The binder covers a mostly helical surface of a STAS/SEC14 domain-containing protein from Hymenobacteraceae, where hydrophobic side chains lie among polar and charged ones. It is a nanobody, numbered here sequentially rather than by an antibody scheme.

Target: MIHTRTEYAITGYDELLQGVFLRFLRKGTSEEFREANQRLLQTMREYSTQRVNLDVLHLGLVSPEDQRWMANLIIPRLAELAPNNYLYIAVVVPESTFTRLAMKSIEDMSNGKGICDYCQFPNLVEAKQWLFLQPSGVLVK

Starting nanobody: DVQLVESGGGLVQPGGSLRLSCAASESIASIEFMAWYRQGPGEQRELVAVIDSKGIADYADSVKGRFTISRDNAKNMVYLLMSNLRPEDTAVYYCNRVFHSPWGQGTQVTVSS

Co-folded model of the target and the binder:
Amino acid sequence: MIHTRTEYAITGYDELLQGVFLRFLRKGTSEEFREANQRLLQTMREYSTQRVNLDVLHLGLVSPEDQRWMANLIIPRLAELAPNNYLYIAVVVPESTFTRLAMKSIEDMSNGKGICDYCQFPNLVEAKQWLFLQPSGVLVK
Amino acid sequence: DVQLVESGGGLVQPGGSLRLSCAASESIASIEFMAWYRQGPGEQRELVAVIDSKGIADYADSVKGRFTISRDNAKNMVYLLMSNLRPEDTAVYYCNRVFHSPWGQGTQVTVSS
């Protein structure tokens, strides 16, 4: 597993999953949220894959502006960098209904663009099981 | 999209109660989230309460313990029971599925002595 860790988030490439991941470690600011997602883009530039795992168990509130930013800028940019320009995004969500609603908003805006399948899961095991069923687009040597 | 119509607003005294209703144009049983938002004078629209398809609810801190969201899938209705109302609860209240879905007209709640 190759990753960058800050006190706010871990971003990296999971070699077993053949996917990129972003895991939030605590609540933070919009600036921290955006910086973490920029690192996810950089990871995708280095390790192009169709599989994305987002762990938002500890993320907290996401503003409507950041929800739109994710759906209209970040996810499309990730898709441009991915094999076949298509992503499979598995999101591990908390019991918090506010957070799950925010992720649903991003999902609805993103799935309508024809560039990804964005799905929510209650735990990492189910999220990874779903991702393993999807193409990674990674060329095996 | 599901069409949603809000009703039940009105003028109440501080400490009073109201029940807001949200009528859906089609079945809500498979709709994962139903939410209430509000927009006060000169303010941005804010999330107040949300309930999922299993009945698990969450609330903004400003209304916790005073407001209760519920859904009646058989009647295609979502409710917001508001108790111990305060002047700062004065707003237009909106029902929606997700933030980016089209908004209805809302229902005005005014808390004034």
């Amino acid at each position: 597993m190759i990753h960058t860790r800050t006190e706010y988030a871990i971003t990296g490439y999971d070699e077993l999953l053949q996917g990129v991941f972003l895991r939030f470690l605590r609540k933070g600011t919009s600036e921290e949220f955006r910086e973490a997602n920029q690192r996810l883009l950089q990871t995708m530039r280095e390790y192009s894959t169709q599989r994305v795992n987002l762990d938002v168990l500890h993320l907290g509130l996401v503003s409507p502006e950041d929800q739109r930013w994710m759906a209209n800028l970040i996810i499309p940019r990730l898709a441009e960098l991915a094999p076949n320009n298509y992503l499979y995004i598995a999101v591990v969500v908390p019991e918090s209904t506010f957070t799950r609603l925010a992720m649903k908003s991003i999902e609805d805006m993103s799935n309508g663009k024809g560039i990804c399948d964005y799905c929510q899961f209650p735990n990492l095991v189910e999220a990874k099981q779903w991702l393993f069923l999807q193409p990674s687009g990674v060329l095996v040597k | 999209d599901v069409q949603l119509v809000e009703s039940g607003g009105g003028l109440v005294q501080p400490g009073g109660s109201l029940r807001l209703s949200c009528a859906a144009s089609e079945s809500i049983a498979s709709i994962e989230f139903m939410a209430w938002y509000r927009q006060g004078p000169g303010e941005q629209r804010e999330l107040v309460a949300v309930i999922d398809s299993k009945g698990i609810a969450d609330y903004a801190d400003s209304v916790k313990g005073r407001f209760t969201i519920s859904r009646d899938n058989a009647k295609n209705m979502v409710y917001l029971l508001m108790s111990n109302l305060r002047p700062e609860d004065t707003a237009v209240y909106y029902c929606n599925r997700v933030f980016h879905s089209p908004w209805g007209q809302g229902t005005q709640v005014t808390v004034s002595s």

The structures are models, and every effect on binding comes from a computed score, not an experiment. Each round mutates the parent sequence, meaning the best design so far.

## Round 1: D58T

Binder Asp58, in CDR2, hydrogen-bonds to target Ser96 and rests against target Phe98. Can threonine do the same job?

Result: Predicted binding is greatly reduced, and the nanobody cannot be placed reliably. Threonine's hydroxyl may be a poor substitute for the carboxylate.

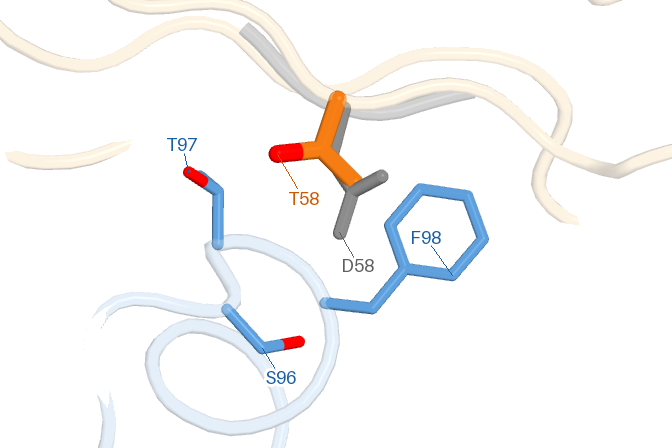
D58T laid onto the parent's pose, with the old side chain gray, the new one orange, and target Ser96, Thr97 and Phe98 blue. Each close-up shows one of several predicted models, with close polar atoms joined by dashes; a bond that most other predictions lack is treated as absent in the text.

## Round 2: D52L and F99L

Binder Asp52 forms a salt bridge with target Arg100, while Phe99 in CDR3 touches target Pro64 and Arg68. What if both become leucine?

Result: The variant scores far below the parent sequence, and its docking is uncertain. Leucine cannot form the salt bridge, a plausible cost, but either mutation could be responsible.

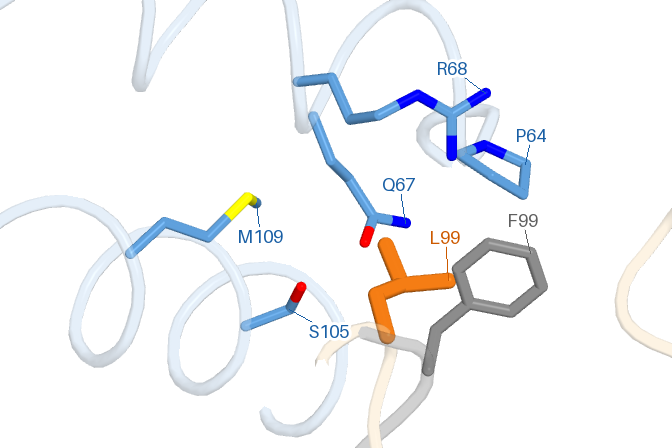
F99L near target Pro64, Gln67 and Arg68.

## Round 3: H100I

Binder His100, in CDR3, lies against target Ser105, Asp108 and Met109. Does hydrophobic isoleucine suit this spot?

Result: Predicted binding is reduced, with no dependable model of the complex. A branched side chain may fit less well than a flat ring.

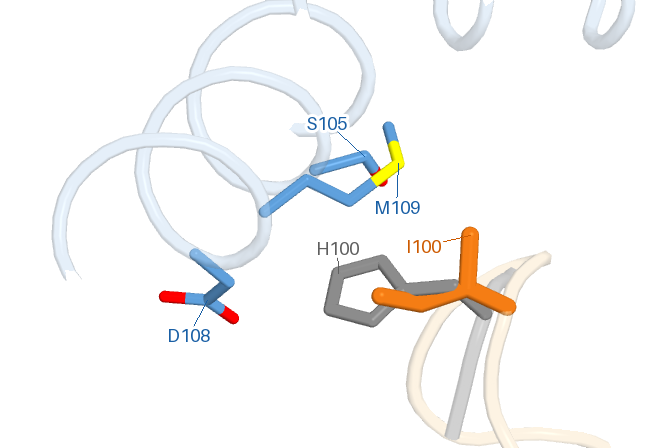
H100I beside target Ser105, Asp108 and Met109.

## Round 4: H100F

What about phenylalanine in place of that histidine, next to the same target residues?

Result: Predicted binding is improved, and H100F joins the parent sequence. The new ring keeps target Met109 but trades Ser105 and Asp108 for Pro64, Gln67 and Arg68. A larger, nonpolar ring apparently bridges these helical stretches better than histidine or isoleucine.

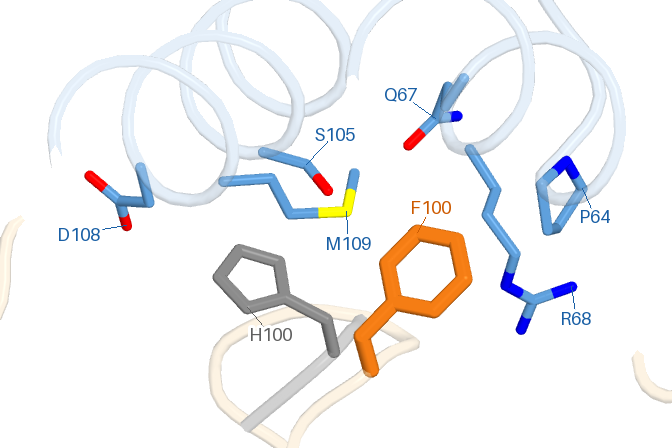
H100F among target Pro64, Gln67, Arg68 and Met109.

## Round 5: V98Y and F99T

In CDR3, Val98 now touches target Leu101, and Phe99 touches target Pro64. What comes of enlarging the first to tyrosine and shrinking the second to threonine?

Result: The pair is predicted to destabilize the complex. Tyr98 meets target Ser105 and hydrogen-bonds to Asp108, while Thr99 keeps target Pro64 and hydrogen-bonds to Gln67. However, binder Phe100 loses target Pro64, Gln67 and Arg68, which may outweigh the new bonds.

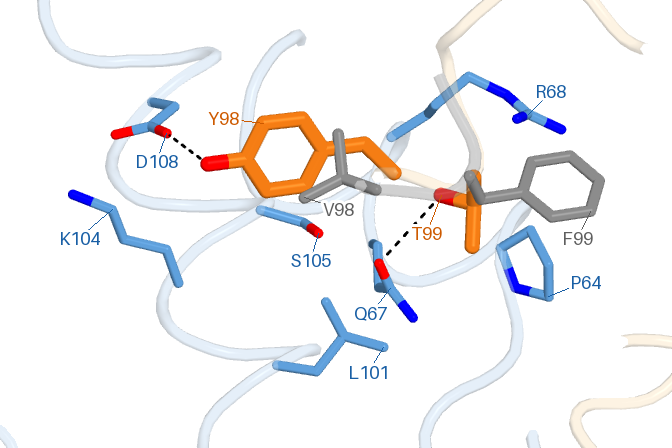
V98Y and F99T with target Pro64, Gln67, Ser105 and Asp108.

## Round 6: I56K and S101G

Ile56 in CDR2 only grazes target Thr97 and Arg100, and Ser101 in CDR3 makes no lasting contact. How do lysine and glycine fare in their respective places?

Result: The variant scores below the parent sequence, although Lys56 forms a salt bridge with target Glu95 and hydrogen-bonds to its backbone. Gly101 stays off the target. Glycine may loosen CDR3, or the exposed charge pair may be worth little.

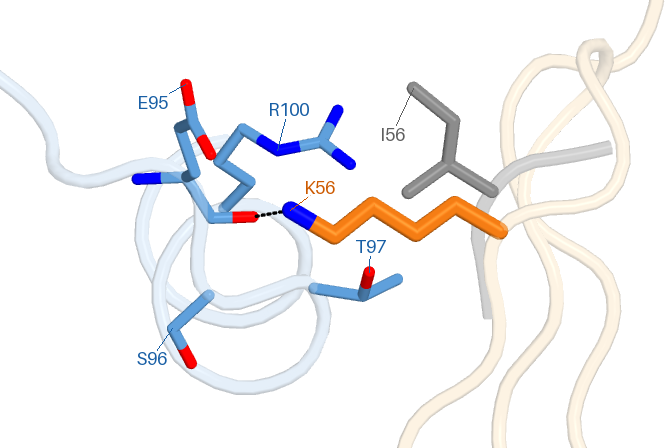
I56K near target Glu95, Thr97 and Arg100.

## Round 7: V50M and D58N

Val50 in CDR2 sits against target Thr97, Phe98 and Leu101. Binder Asp58 bonds to target Ser96 and touches Thr97 and Phe98. What happens with a longer methionine at 50 and a neutral asparagine at 58?

Result: Predicted binding is sharply reduced, and no clear binding mode emerges. Crowding, lost charge or both could explain it.

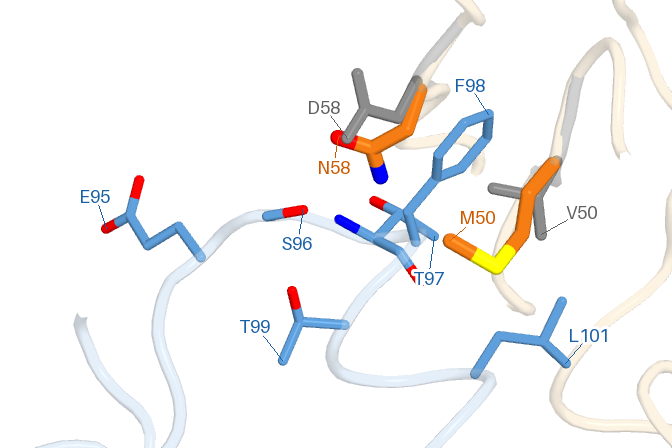
V50M and D58N laid onto the parent's pose, by target Ser96, Thr97, Phe98 and Leu101.

## Round 8: V50L

Suppose binder Val50 alone changes, to leucine. What does one more carbon do against target Thr97, Phe98 and Leu101?

Result: It is predicted to destabilize the complex severely, leaving the nanobody's position unresolved. Leucine and methionine are both hydrophobic, so the likely constraint is space.

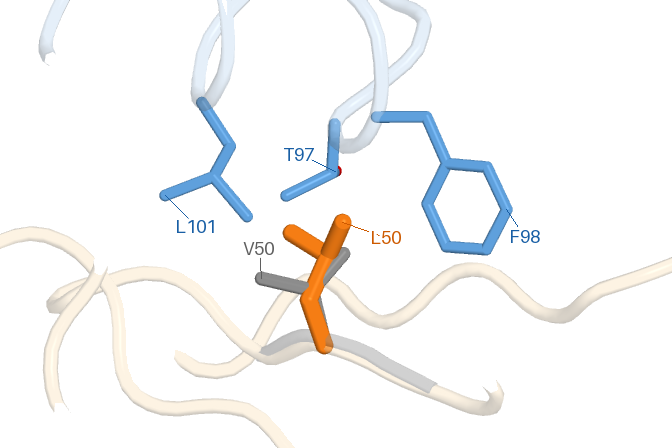
V50L laid onto the parent's pose, facing target Thr97, Phe98 and Leu101.

## Round 9: D58L and F99I

Binder Asp58 lies along target Ser96, Thr97 and Phe98, and binder Phe99 against target Pro64. Can leucine and isoleucine, respectively, take over?

Result: This design scores far below the parent sequence and has no trustworthy placement. The mutations are not separated, but every variant lacking Asp58 has fared similarly, suggesting that its carboxylate matters.

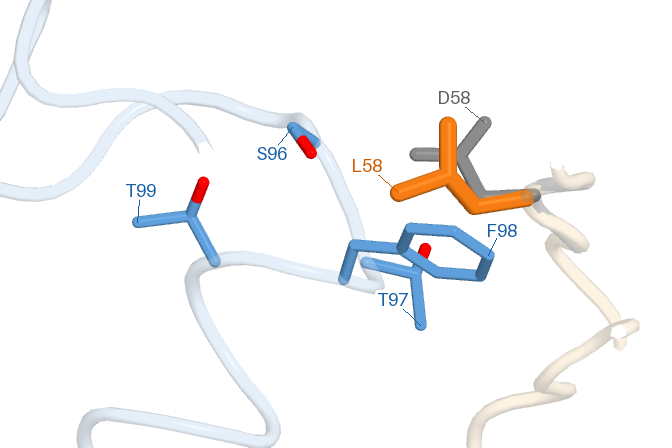
D58L laid onto the parent's pose, alongside target Ser96, Thr97 and Phe98.

## Round 10: Y59I

Tyr59 in CDR2 merely brushes target Phe98. How does isoleucine compare?

Result: Predicted binding is greatly reduced, and the bound arrangement is uncertain. Target contacts do not explain this. Perhaps the tyrosine supports the nanobody's own structure around Asp58.

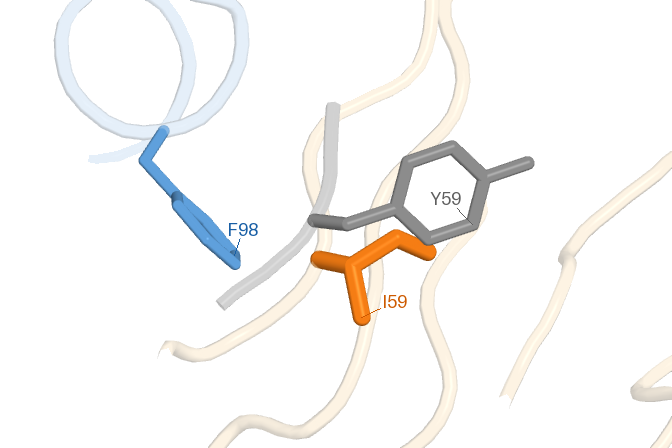
Y59I near target Phe98.

## Round 11: F99D

Binder Phe99 leans on target Pro64, with target Arg68 nearby. What would a negatively charged aspartate do here?

Result: The variant scores far below the parent sequence, without a reliable docked model. Aspartate probably gives up nonpolar contact with the proline and is costly to remove from water.

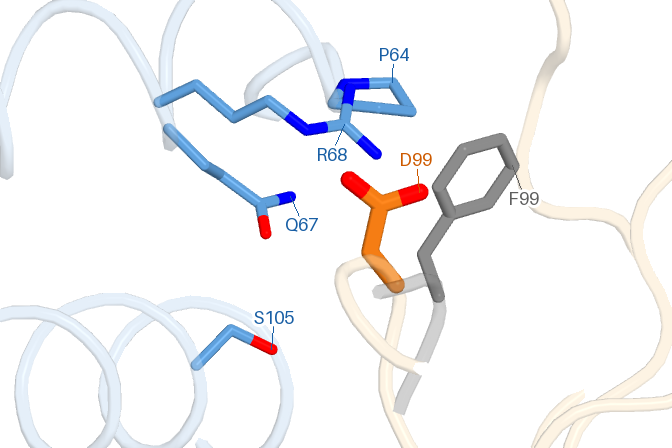
F99D beside target Pro64, Gln67 and Arg68.

## Round 12: F33W and A57G

Phe33 in CDR1 nestles among target Thr97, Arg100, Leu101 and Lys104, while Ala57 in CDR2 just reaches target Thr97. What follows from tryptophan at 33 and glycine at 57?

Result: Predicted binding is reduced by a wide margin, and the interface cannot be modelled with confidence. Tryptophan may be too bulky, or glycine too flexible.

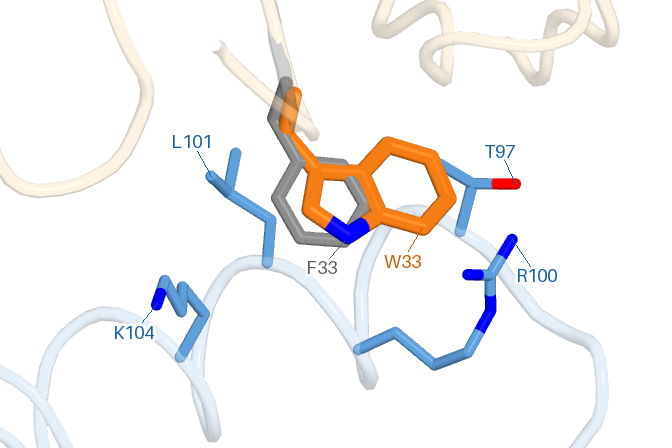
F33W laid onto the parent's pose, among target Thr97, Arg100, Leu101 and Lys104.

## Round 13: F33Y and A57G

Tyrosine adds only a hydroxyl to binder Phe33 in that same niche. Does it change the answer when paired with A57G?

Result: This pair is also predicted to destabilize the complex strongly, again with uncertain docking. Both variants carry A57G, so neither ring substitution can be blamed on its own.

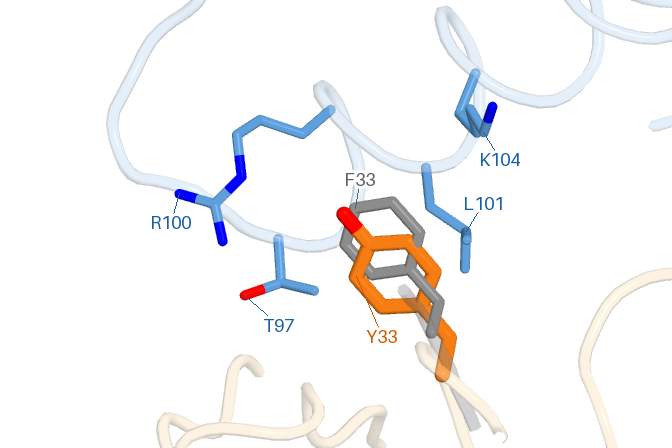
F33Y with target Thr97, Arg100, Leu101 and Lys104.

## Round 14: V98Y

Binder Val98 touches target Leu101. What does tyrosine do there when binder Phe99 stays in place?

Result: V98Y scores above the parent sequence and is carried forward. The ring lies along target Leu101, Lys104, Ser105 and Asp108 and hydrogen-bonds to Asp108, though binder Phe100 loses target Gln67. Longer reach probably helps, and the loss in round 5 now points to F99T, alone or in combination.

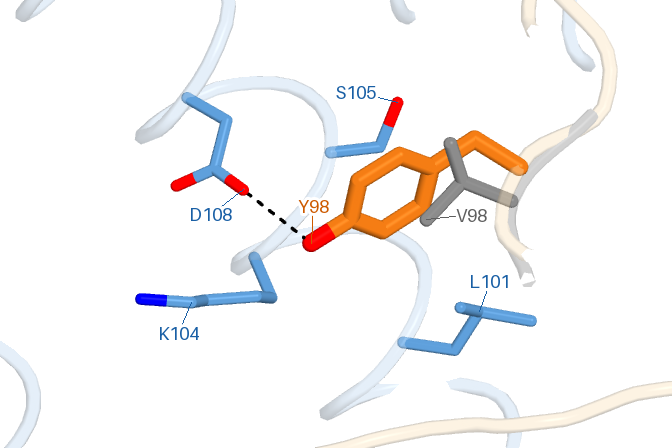
V98Y along target Leu101, Lys104, Ser105 and Asp108.

## Round 15: S101G

Binder Ser101 has no persistent contact with the target. Does glycine alone make a difference?

Result: Predicted binding is reduced. Glycine makes no lasting contact either, so the effect is presumably indirect, perhaps through a more flexible CDR3. It may have contributed in round 6 too.

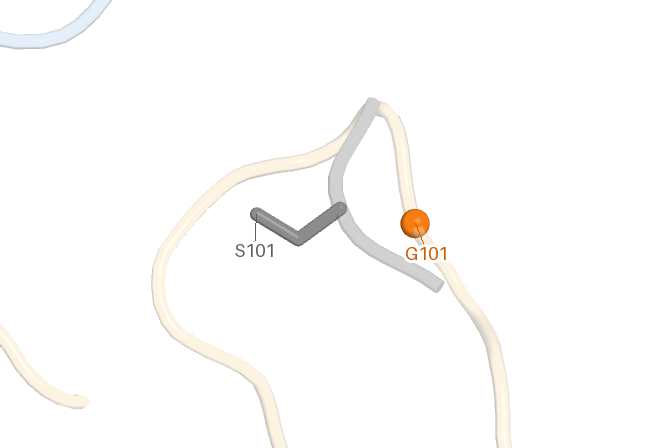
S101G, with no target residue close enough to draw.

## Round 16: D52Q

Binder Asp52 pairs its charge with target Arg100. How does the longer, neutral glutamine do?

Result: It scores below the parent sequence. Gln52 touches target Thr97 and hydrogen-bonds to it and to Arg100, but the salt bridge is gone, as is the bond from binder Asp58 to target Ser96. Neutral hydrogen bonds seem not to repay those losses.

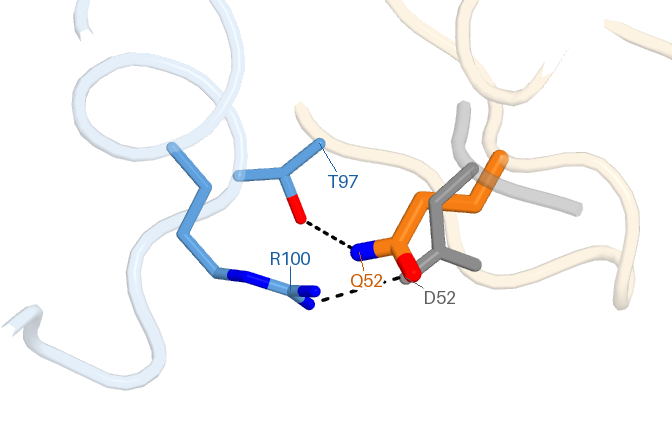
D52Q beside target Thr97 and Arg100.

## Round 17: A57H and Y98K

Binder Ala57 skims target Thr97, while binder Tyr98 runs along the target helix and hydrogen-bonds to its Asp108. What if they become histidine and lysine?

Result: Together they are predicted to stabilize the complex, and both enter the parent sequence. Lys98 exchanges the ring's contacts for a salt bridge with target Asp108, and His57 hardly meets target Thr97. Binder Val50 gains a backbone hydrogen bond to that threonine, and Asp52 and Ile56 settle against it, while Asp58 loses its packing there and its bond to target Ser96. The gain could come from the charge pair, the CDR2 adjustment or both.

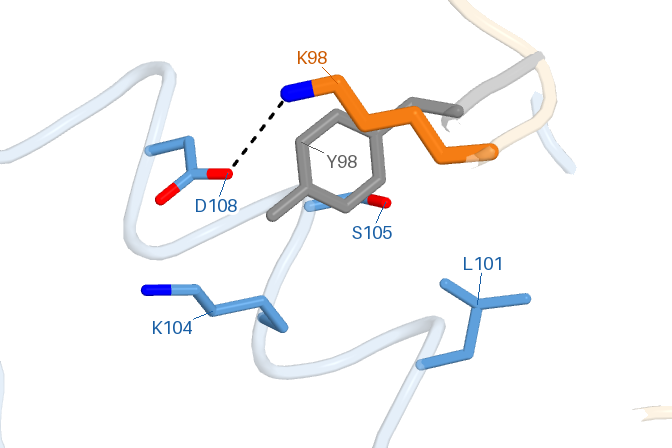
Y98K near target Leu101, Lys104, Ser105 and Asp108.

## Round 18: R97Y

Arg97 in CDR3 makes only glancing contact with target Leu101. What does tyrosine bring?

Result: Predicted binding is greatly reduced. Tyr97 finds no stable contact, and binder Lys98 loses its salt bridge with target Asp108. The arginine may help hold the loop in position.

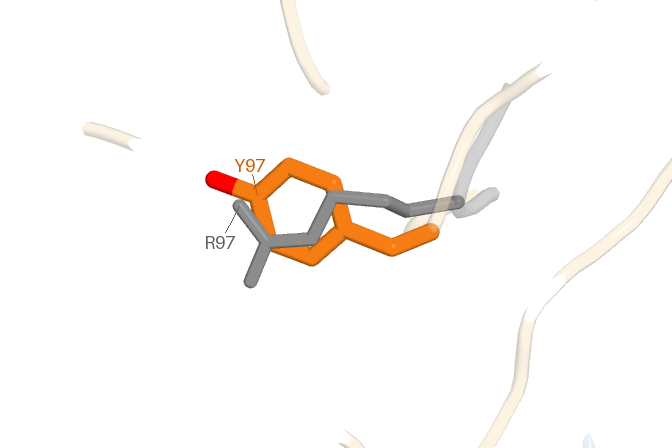
R97Y, with no target residue near enough to show.

## What the target wants

The best design comes from round 17. It differs from the start by A57H, V98K and H100F, and scores far above it, with a confidently predicted interface.

Final nanobody: DVQLVESGGGLVQPGGSLRLSCAASESIASIEFMAWYRQGPGEQRELVAVIDSKGIHDYADSVKGRFTISRDNAKNMVYLLMSNLRPEDTAVYYCNRKFFSPWGQGTQVTVSS

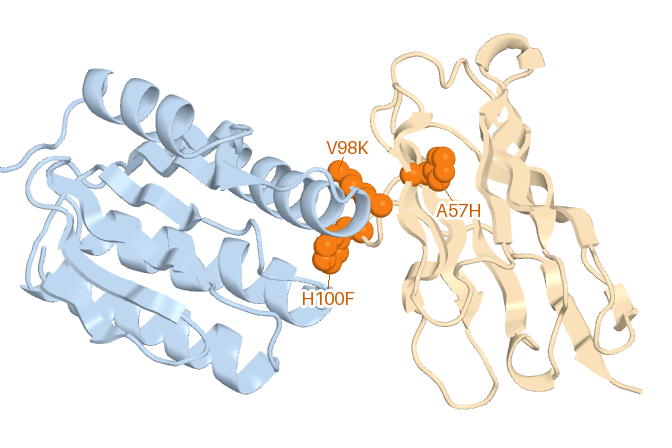
The final complex, with the target pale blue, the binder pale orange, and side chains that differ from the start as orange spheres.

The predictions favor a close-fitting hydrophobic core over target Thr97, Phe98 and Leu101, built from binder Phe33, a compact Val50, and framework Leu47 and Ala60. Around it they favor charged binder residues: Asp52 opposite target Arg100, and Asp58, which hydrogen-bonds to target Thr97 in the final model.

In CDR3, they favor a side chain at 98 that reaches target Asp108, either tyrosine or, alongside His57, lysine. They also favor phenylalanines at 99 and 100, which together cover target Pro64, Gln67, Arg68, Ser105 and Met109.

They argue against enlarging binder Val50, replacing either interface aspartate, removing the rings at 99 and 100, or putting glycine at 101. Binder Tyr59 and Arg97 also appear worth keeping, since predicted binding falls steeply when they are mutated, however little they touch the target.